Side-chain edits in a minibinder against a blue-light sensor protein

A tryptophan on a strand of the target is the most distinctive residue of this site, which also takes in neighbouring helices and polar loops. The target is a betaproteobacterial protein of the BLUF (sensors of blue light using FAD) family, and the binder is a 63-residue helical minibinder. Every complex described here is a model, and every binding outcome a prediction.

Target sequence: MLVRLIYASRVQPDVGPGDIDQILQVSQANNARDGITGALCYTGSVFLQCLEGGRDQVNAAYHRIVADARHSDPLLLGLREIAQRDFTEWGMGYVGYTAENRALFLKYCPRPEFDPYTMSGASVEALFQALIGVARWKSAR

Starting binder sequence: STEERAERILEIMREIAREIKEELQEIKEENGLTDEEVNQMPEAREVMRTAVGMPLHARALLQ

The starting design meets the target mainly through helices 1 and 3. Each mutant is made from the best binder so far, called the reference, and compared with it.

For I9A, the predicted binding is sharply down. Binder Ile9, in helix 1, rests against target Trp90. The mutant cannot be placed reliably, but alanine is probably too short to cover the indole ring.

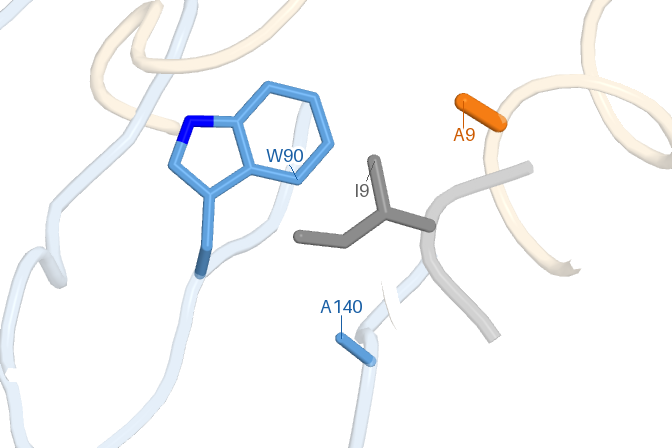
I9A overlaid on the reference pose near target Trp90 and Ala140, with the old side chain gray, the new one orange and target residues blue. Dashes in these pictures mark polar contacts in a single prediction; the text follows the consensus of the predictions, so the two can differ.

With G53M, binding drops steeply in the model. Binder Gly53, in helix 3, only grazes target Val11 and Phe47. Such light contact need not mean there is a cavity to fill: methionine may push the helix away, although its placement is uncertain.

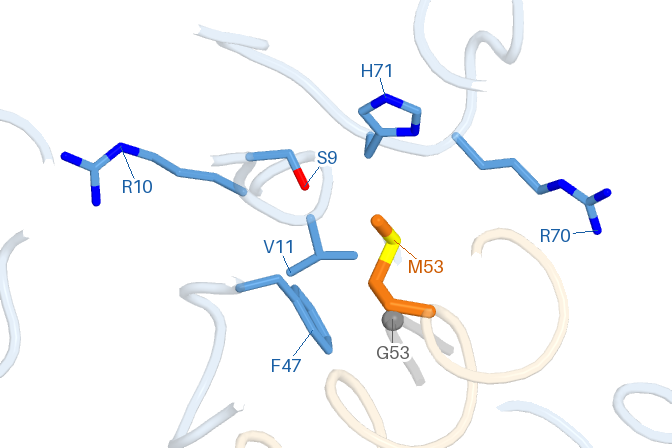
G53M with target Ser9, Val11, Phe47 and His71.

Relative to the reference, R59A makes the predicted interaction weaker. Binder Arg59, in helix 3, lies against target Ile23, close to the like charge of target Arg70. The mutant has no dependable pose; in this background, lost packing may outweigh any relief from repulsion.

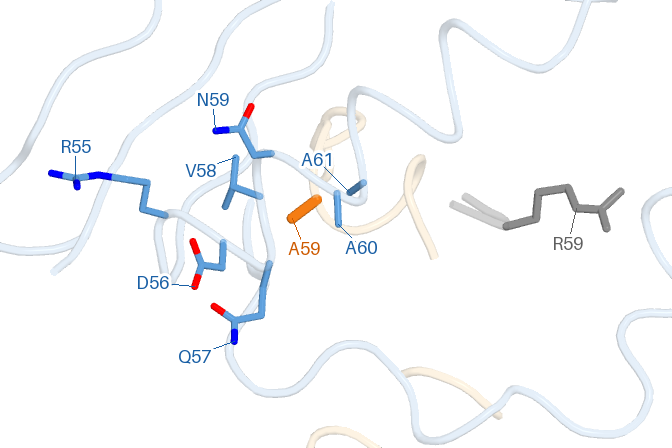
R59A overlaid on the reference pose, with target residues Arg55 through Ala61.

The prediction for E46I is that binding is far down. Binder Glu46, in helix 3, touches target Gly44 and hydrogen-bonds to both the backbone and side chain of target Ser45. An isoleucine side chain cannot make these bonds, a plausible cost even though the new geometry is unresolved.

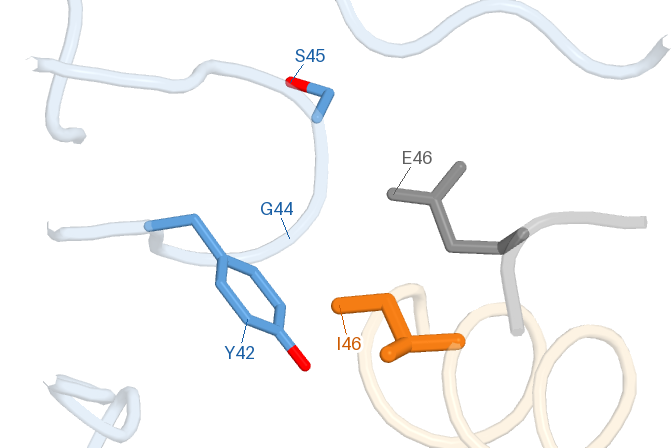
E46I with target Tyr42, Gly44 and Ser45.

When I12D is tried, modelled binding drops. Binder Ile12, in helix 1, contacts target Met92 and the stretch from Lys138 to Ala140. No clear pose emerges, but partly burying a carboxylate here probably costs more than the nearby lysine could repay.

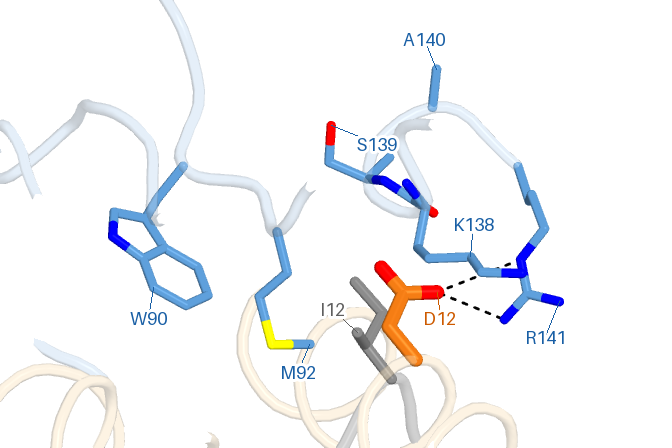
I12D with target Trp90, Met92 and Lys138 through Arg141.

Against the reference, R49A makes the computed interaction much weaker. Binder Arg49, in helix 3, lies along target Val11, Pro13 and Ser45. Arginine offers a long packing surface as well as a charge, and alanine presumably cannot span these loops. The mutant's own contacts are uncertain.

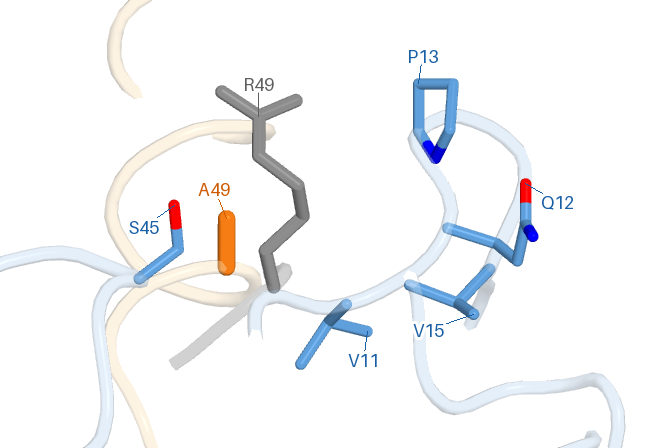
R49A overlaid on the reference pose near target Val11, Pro13 and Ser45.

For T50R, expected binding is down by a wide margin. Binder Thr50, in helix 3, sits against target Tyr42 and hydrogen-bonds to the backbone of target Gly44. Arginine is probably too long for this close fit, though the model cannot position the mutant with confidence.

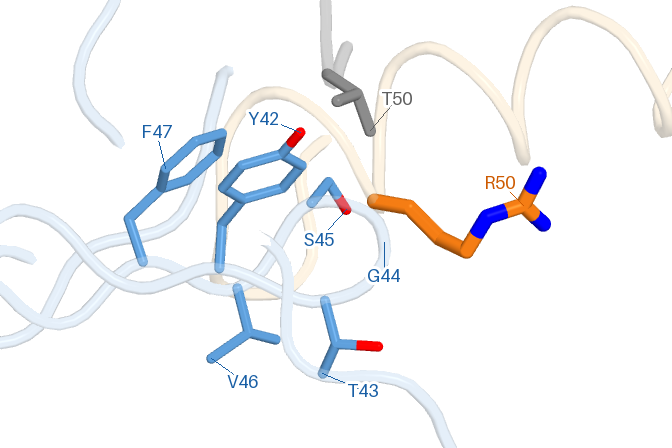
T50R overlaid on the reference pose near target Tyr42, Gly44 and Phe47.

With V52K, binding falls heavily, according to the model. Binder Val52, in helix 3, nestles among target Val11, Val15, Asp19 and Ile20. There is no trustworthy pose to show lysine pairing with the aspartate, and the otherwise nonpolar surroundings likely disfavor a long, charged side chain.

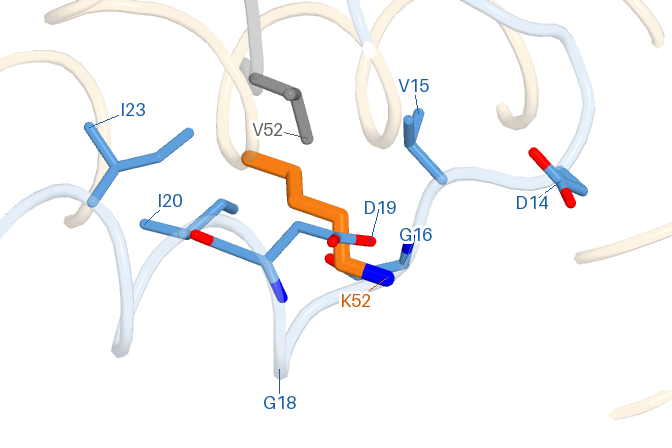
V52K overlaid on the reference pose near target Val15, Asp19 and Ile20.

Compared with the reference, A58I makes the predicted interaction far weaker. Binder Ala58, in helix 3, sets its methyl group against target Trp90. Branched isoleucine may crowd the ring, but the mutant's placement is too doubtful to confirm this.

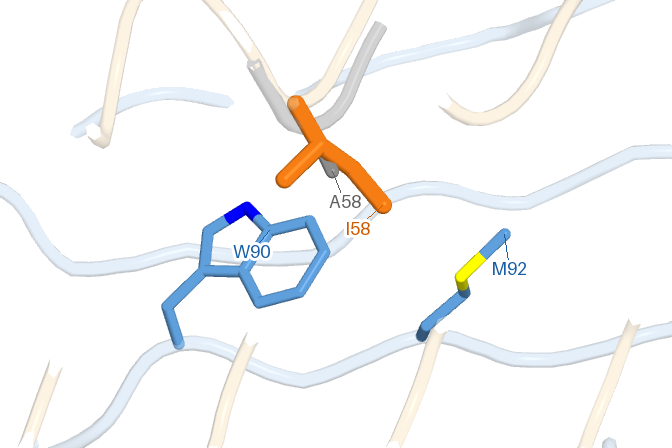
A58I with target Trp90 and Met92.

For R8M and I9R together, computed binding is sharply down. In helix 1, binder Arg8 hydrogen-bonds to the backbone of target Ser139 and Ala140 and touches Ala140 and Arg141, while binder Ile9 covers target Trp90. The pair removes a hydrogen-bond donor and puts a charge at a hydrophobic contact. The complex is poorly defined, and either edit could be responsible.

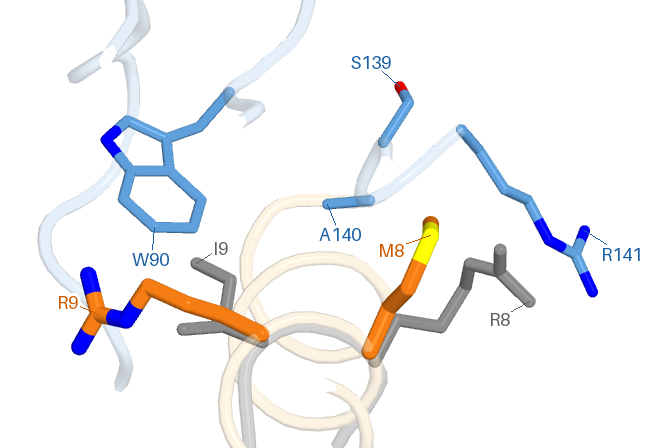
R8M and I9R overlaid on the reference pose near target Trp90 and Ser139 through Arg141.

When I12Y and V52M are combined, modelled binding drops greatly. Binder Ile12, beside target Met92, and binder Val52, beside target Val11 and Val15, both give way to larger side chains. Both positions may prefer compact aliphatic residues, but no reliable pose results and the two effects cannot be separated. The starting design is still the reference.

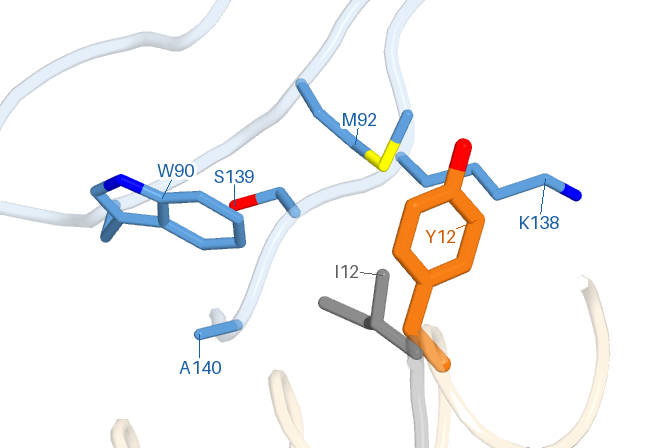
I12Y overlaid on the reference pose near target Trp90, Met92 and Lys138.

Relative to the reference, P55L makes the predicted interaction much stronger. Binder Pro55, in helix 3, touches target Ile23; leucine keeps that contact and also reaches target Ile20. It restores the backbone amide hydrogen that proline lacks, so the gain may reflect both better hydrophobic coverage and a more regular helix. Helix 1 adjusts as well: binder Arg5 meets target Thr37 and binder Ala6 and Glu7 meet target Ala29, while binder Arg8 loses its hydrogen bond to target Ser139. This mutant becomes the reference.

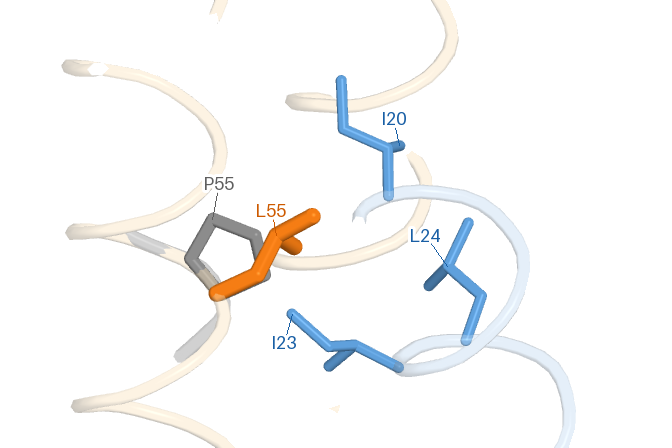
P55L with target Ile20, Ile23 and Leu24.

The prediction for T2N with R59A is that binding is up. Binder Thr2, in helix 1, leans on target Arg33, whereas asparagine only brushes Arg33 and Gly35. In this reference, binder Arg59 contacts target Ile23 and forms a salt bridge with target Asp68, but remains near target Arg70. Alanine gives up the bridge and most of the packing along with the repulsion. Elsewhere, binder Met13 and Arg14 gain contacts with target Ser27 and Leu24, respectively. R59A alone was unfavorable in the starting design, so the difference could come from T2N, the Leu55 background or both. The two edits are carried forward.

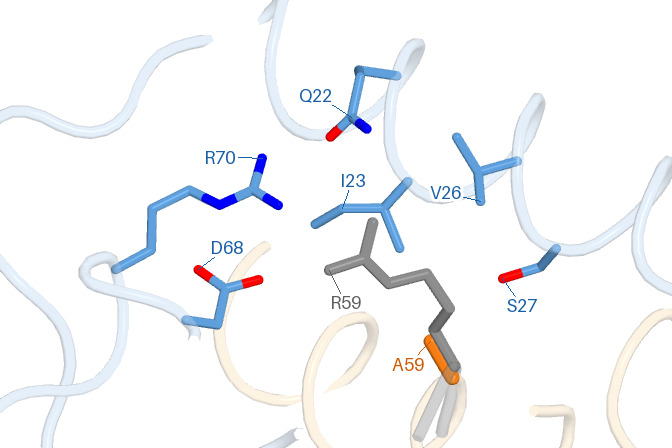
R59A with target Ile23, Ser27, Asp68 and Arg70.

With R5P and A58G, binding holds about steady in the model. Binder Arg5, in helix 1, contacts target Thr37 and Glu89, while proline meets target Arg33 instead. Glycine at binder position 58 retains little contact with target Trp90, and binder Gln63 gains a backbone hydrogen bond to target Asn31. Losses and gains may cancel, and neither edit is kept.

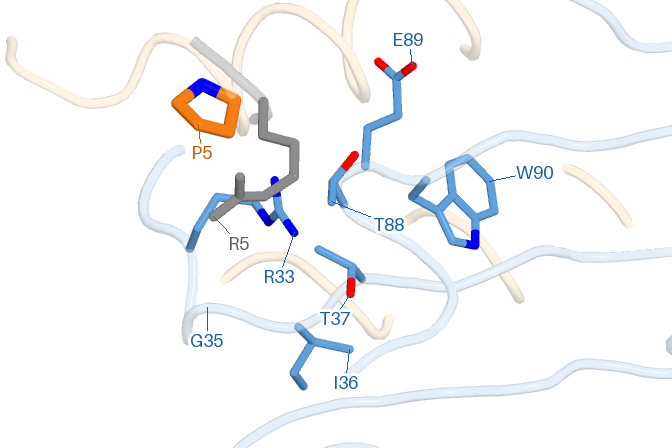
R5P with target Arg33, Thr37, Glu89 and Trp90.

Against the reference, I20A makes the computed interaction stronger. Binder position 20, in helix 1, hardly reaches the target's own Ile20 with either side chain, so direct contacts do not explain the gain. The smaller residue may let the helices settle differently: binder Ala51 now meets target Ile20 and binder Asn2 meets target Ala32, though the backbone of binder Ala60 loses its hydrogen bond to target Arg64. The edit joins the reference.

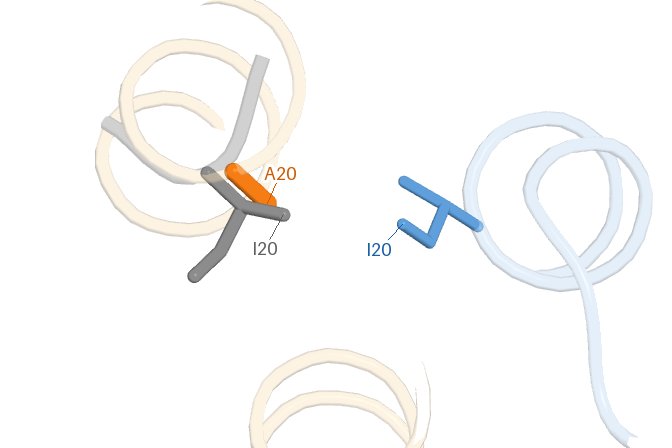
Binder edit I20A with target Ile20.

For A58I on this reference, predicted binding is down. Binder Ala58 sits against target Trp90, whereas isoleucine leaves the ring and only skims target Leu40, Met92 and Tyr94. Binder Ile9 and Ile12 also lose the tryptophan, although binder Arg5 gains it, and binder Arg8 loses its salt bridge to target Glu89. Extra bulk appears to disturb the whole cluster, consistent with the earlier A58I result. Alanine stays.

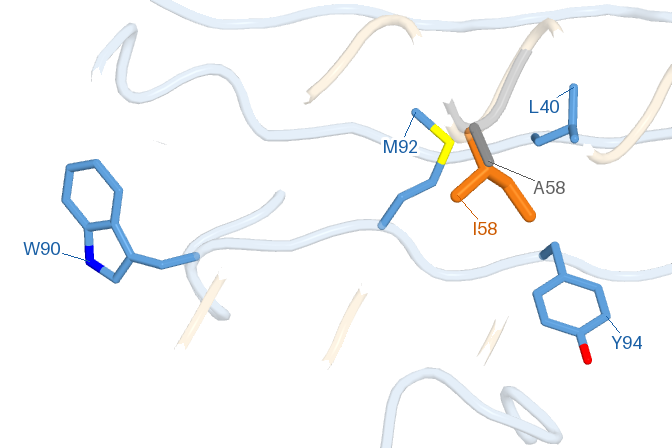
A58I with target Leu40, Trp90, Met92 and Tyr94.

When V38L is tried, modelled binding is essentially unchanged. Binder position 38 lies in helix 2 and makes no persistent target contact as valine or leucine, which probably explains why this conservative exchange matters little. Valine is retained.

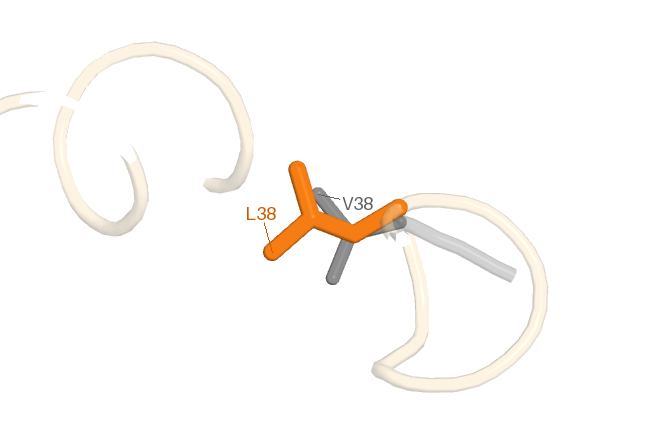
V38L, with no target residue close enough to draw.

Relative to the reference, L56V with Q63H makes the expected interaction weaker. In helix 3, valine keeps the contacts of binder Leu56 with target Ile23, Arg70 and His71, though it may fill the space less well. The backbone of the binder's terminal Gln63 hydrogen-bonds to target Asn31 and Arg33; His63 instead bonds to target Asn30 and Asp34 and touches Ala32 and Arg64. These contacts do not single out a cause, and both edits are set aside.

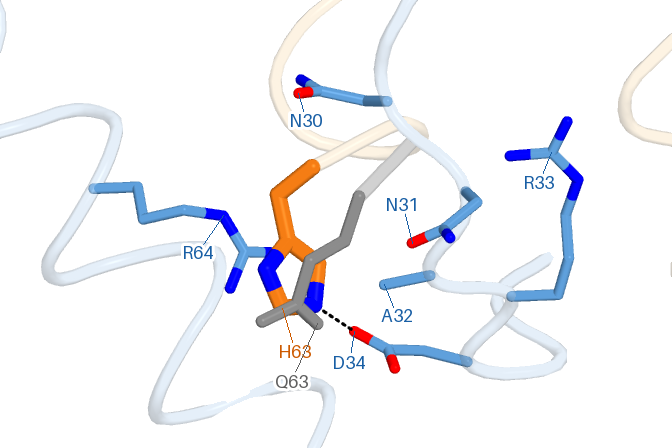
Q63H with target Asn30 through Asp34 and Arg64.

The best design of the series carries T2N, I20A, P55L and R59A. It is predicted to bind far better than the starting design, and its interface is modelled with confidence.

Final binder sequence: SNEERAERILEIMREIAREAKEELQEIKEENGLTDEEVNQMPEAREVMRTAVGMLLHAAALLQ

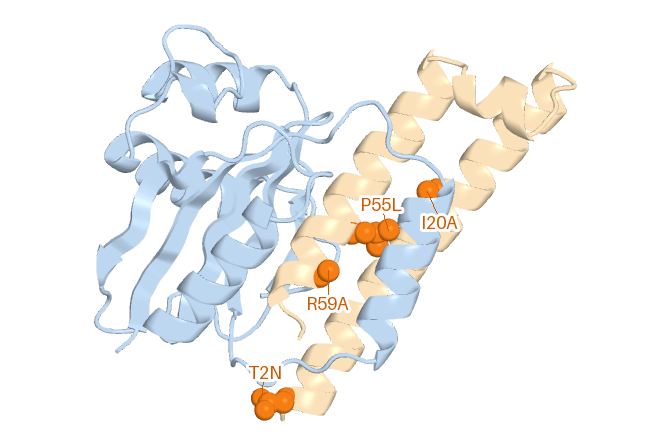
The final complex, with the target pale blue, the binder pale orange and side chains that differ from the start as orange spheres.

The predictions favor a largely hydrophobic face on helix 3. Binder Val52 suits the recess by target Val11 and Val15, and Leu55, the largest gain from one edit, covers target Ile20 and Ile23. Around target Trp90, the models prefer aliphatic binder residues at 9 and 12 and a small one at 58. Binder Met54, His57 and Leu61 also lie against the target's strands, with His57 hydrogen-bonding to target Ser9, but none of them is varied here.

Toward the target's loops, the predictions favor keeping the binder's hydrogen-bonding Glu46, long Arg49 and compact Thr50. They also favor alanine at binder position 20, while alanine at 59 is supported only alongside Asn2 and Leu55. They disfavor proline at 55, bulk at 50, 53 or 58, trimming 9 or 49 to alanine, and the charged replacements tried at the hydrophobic positions 12 and 52.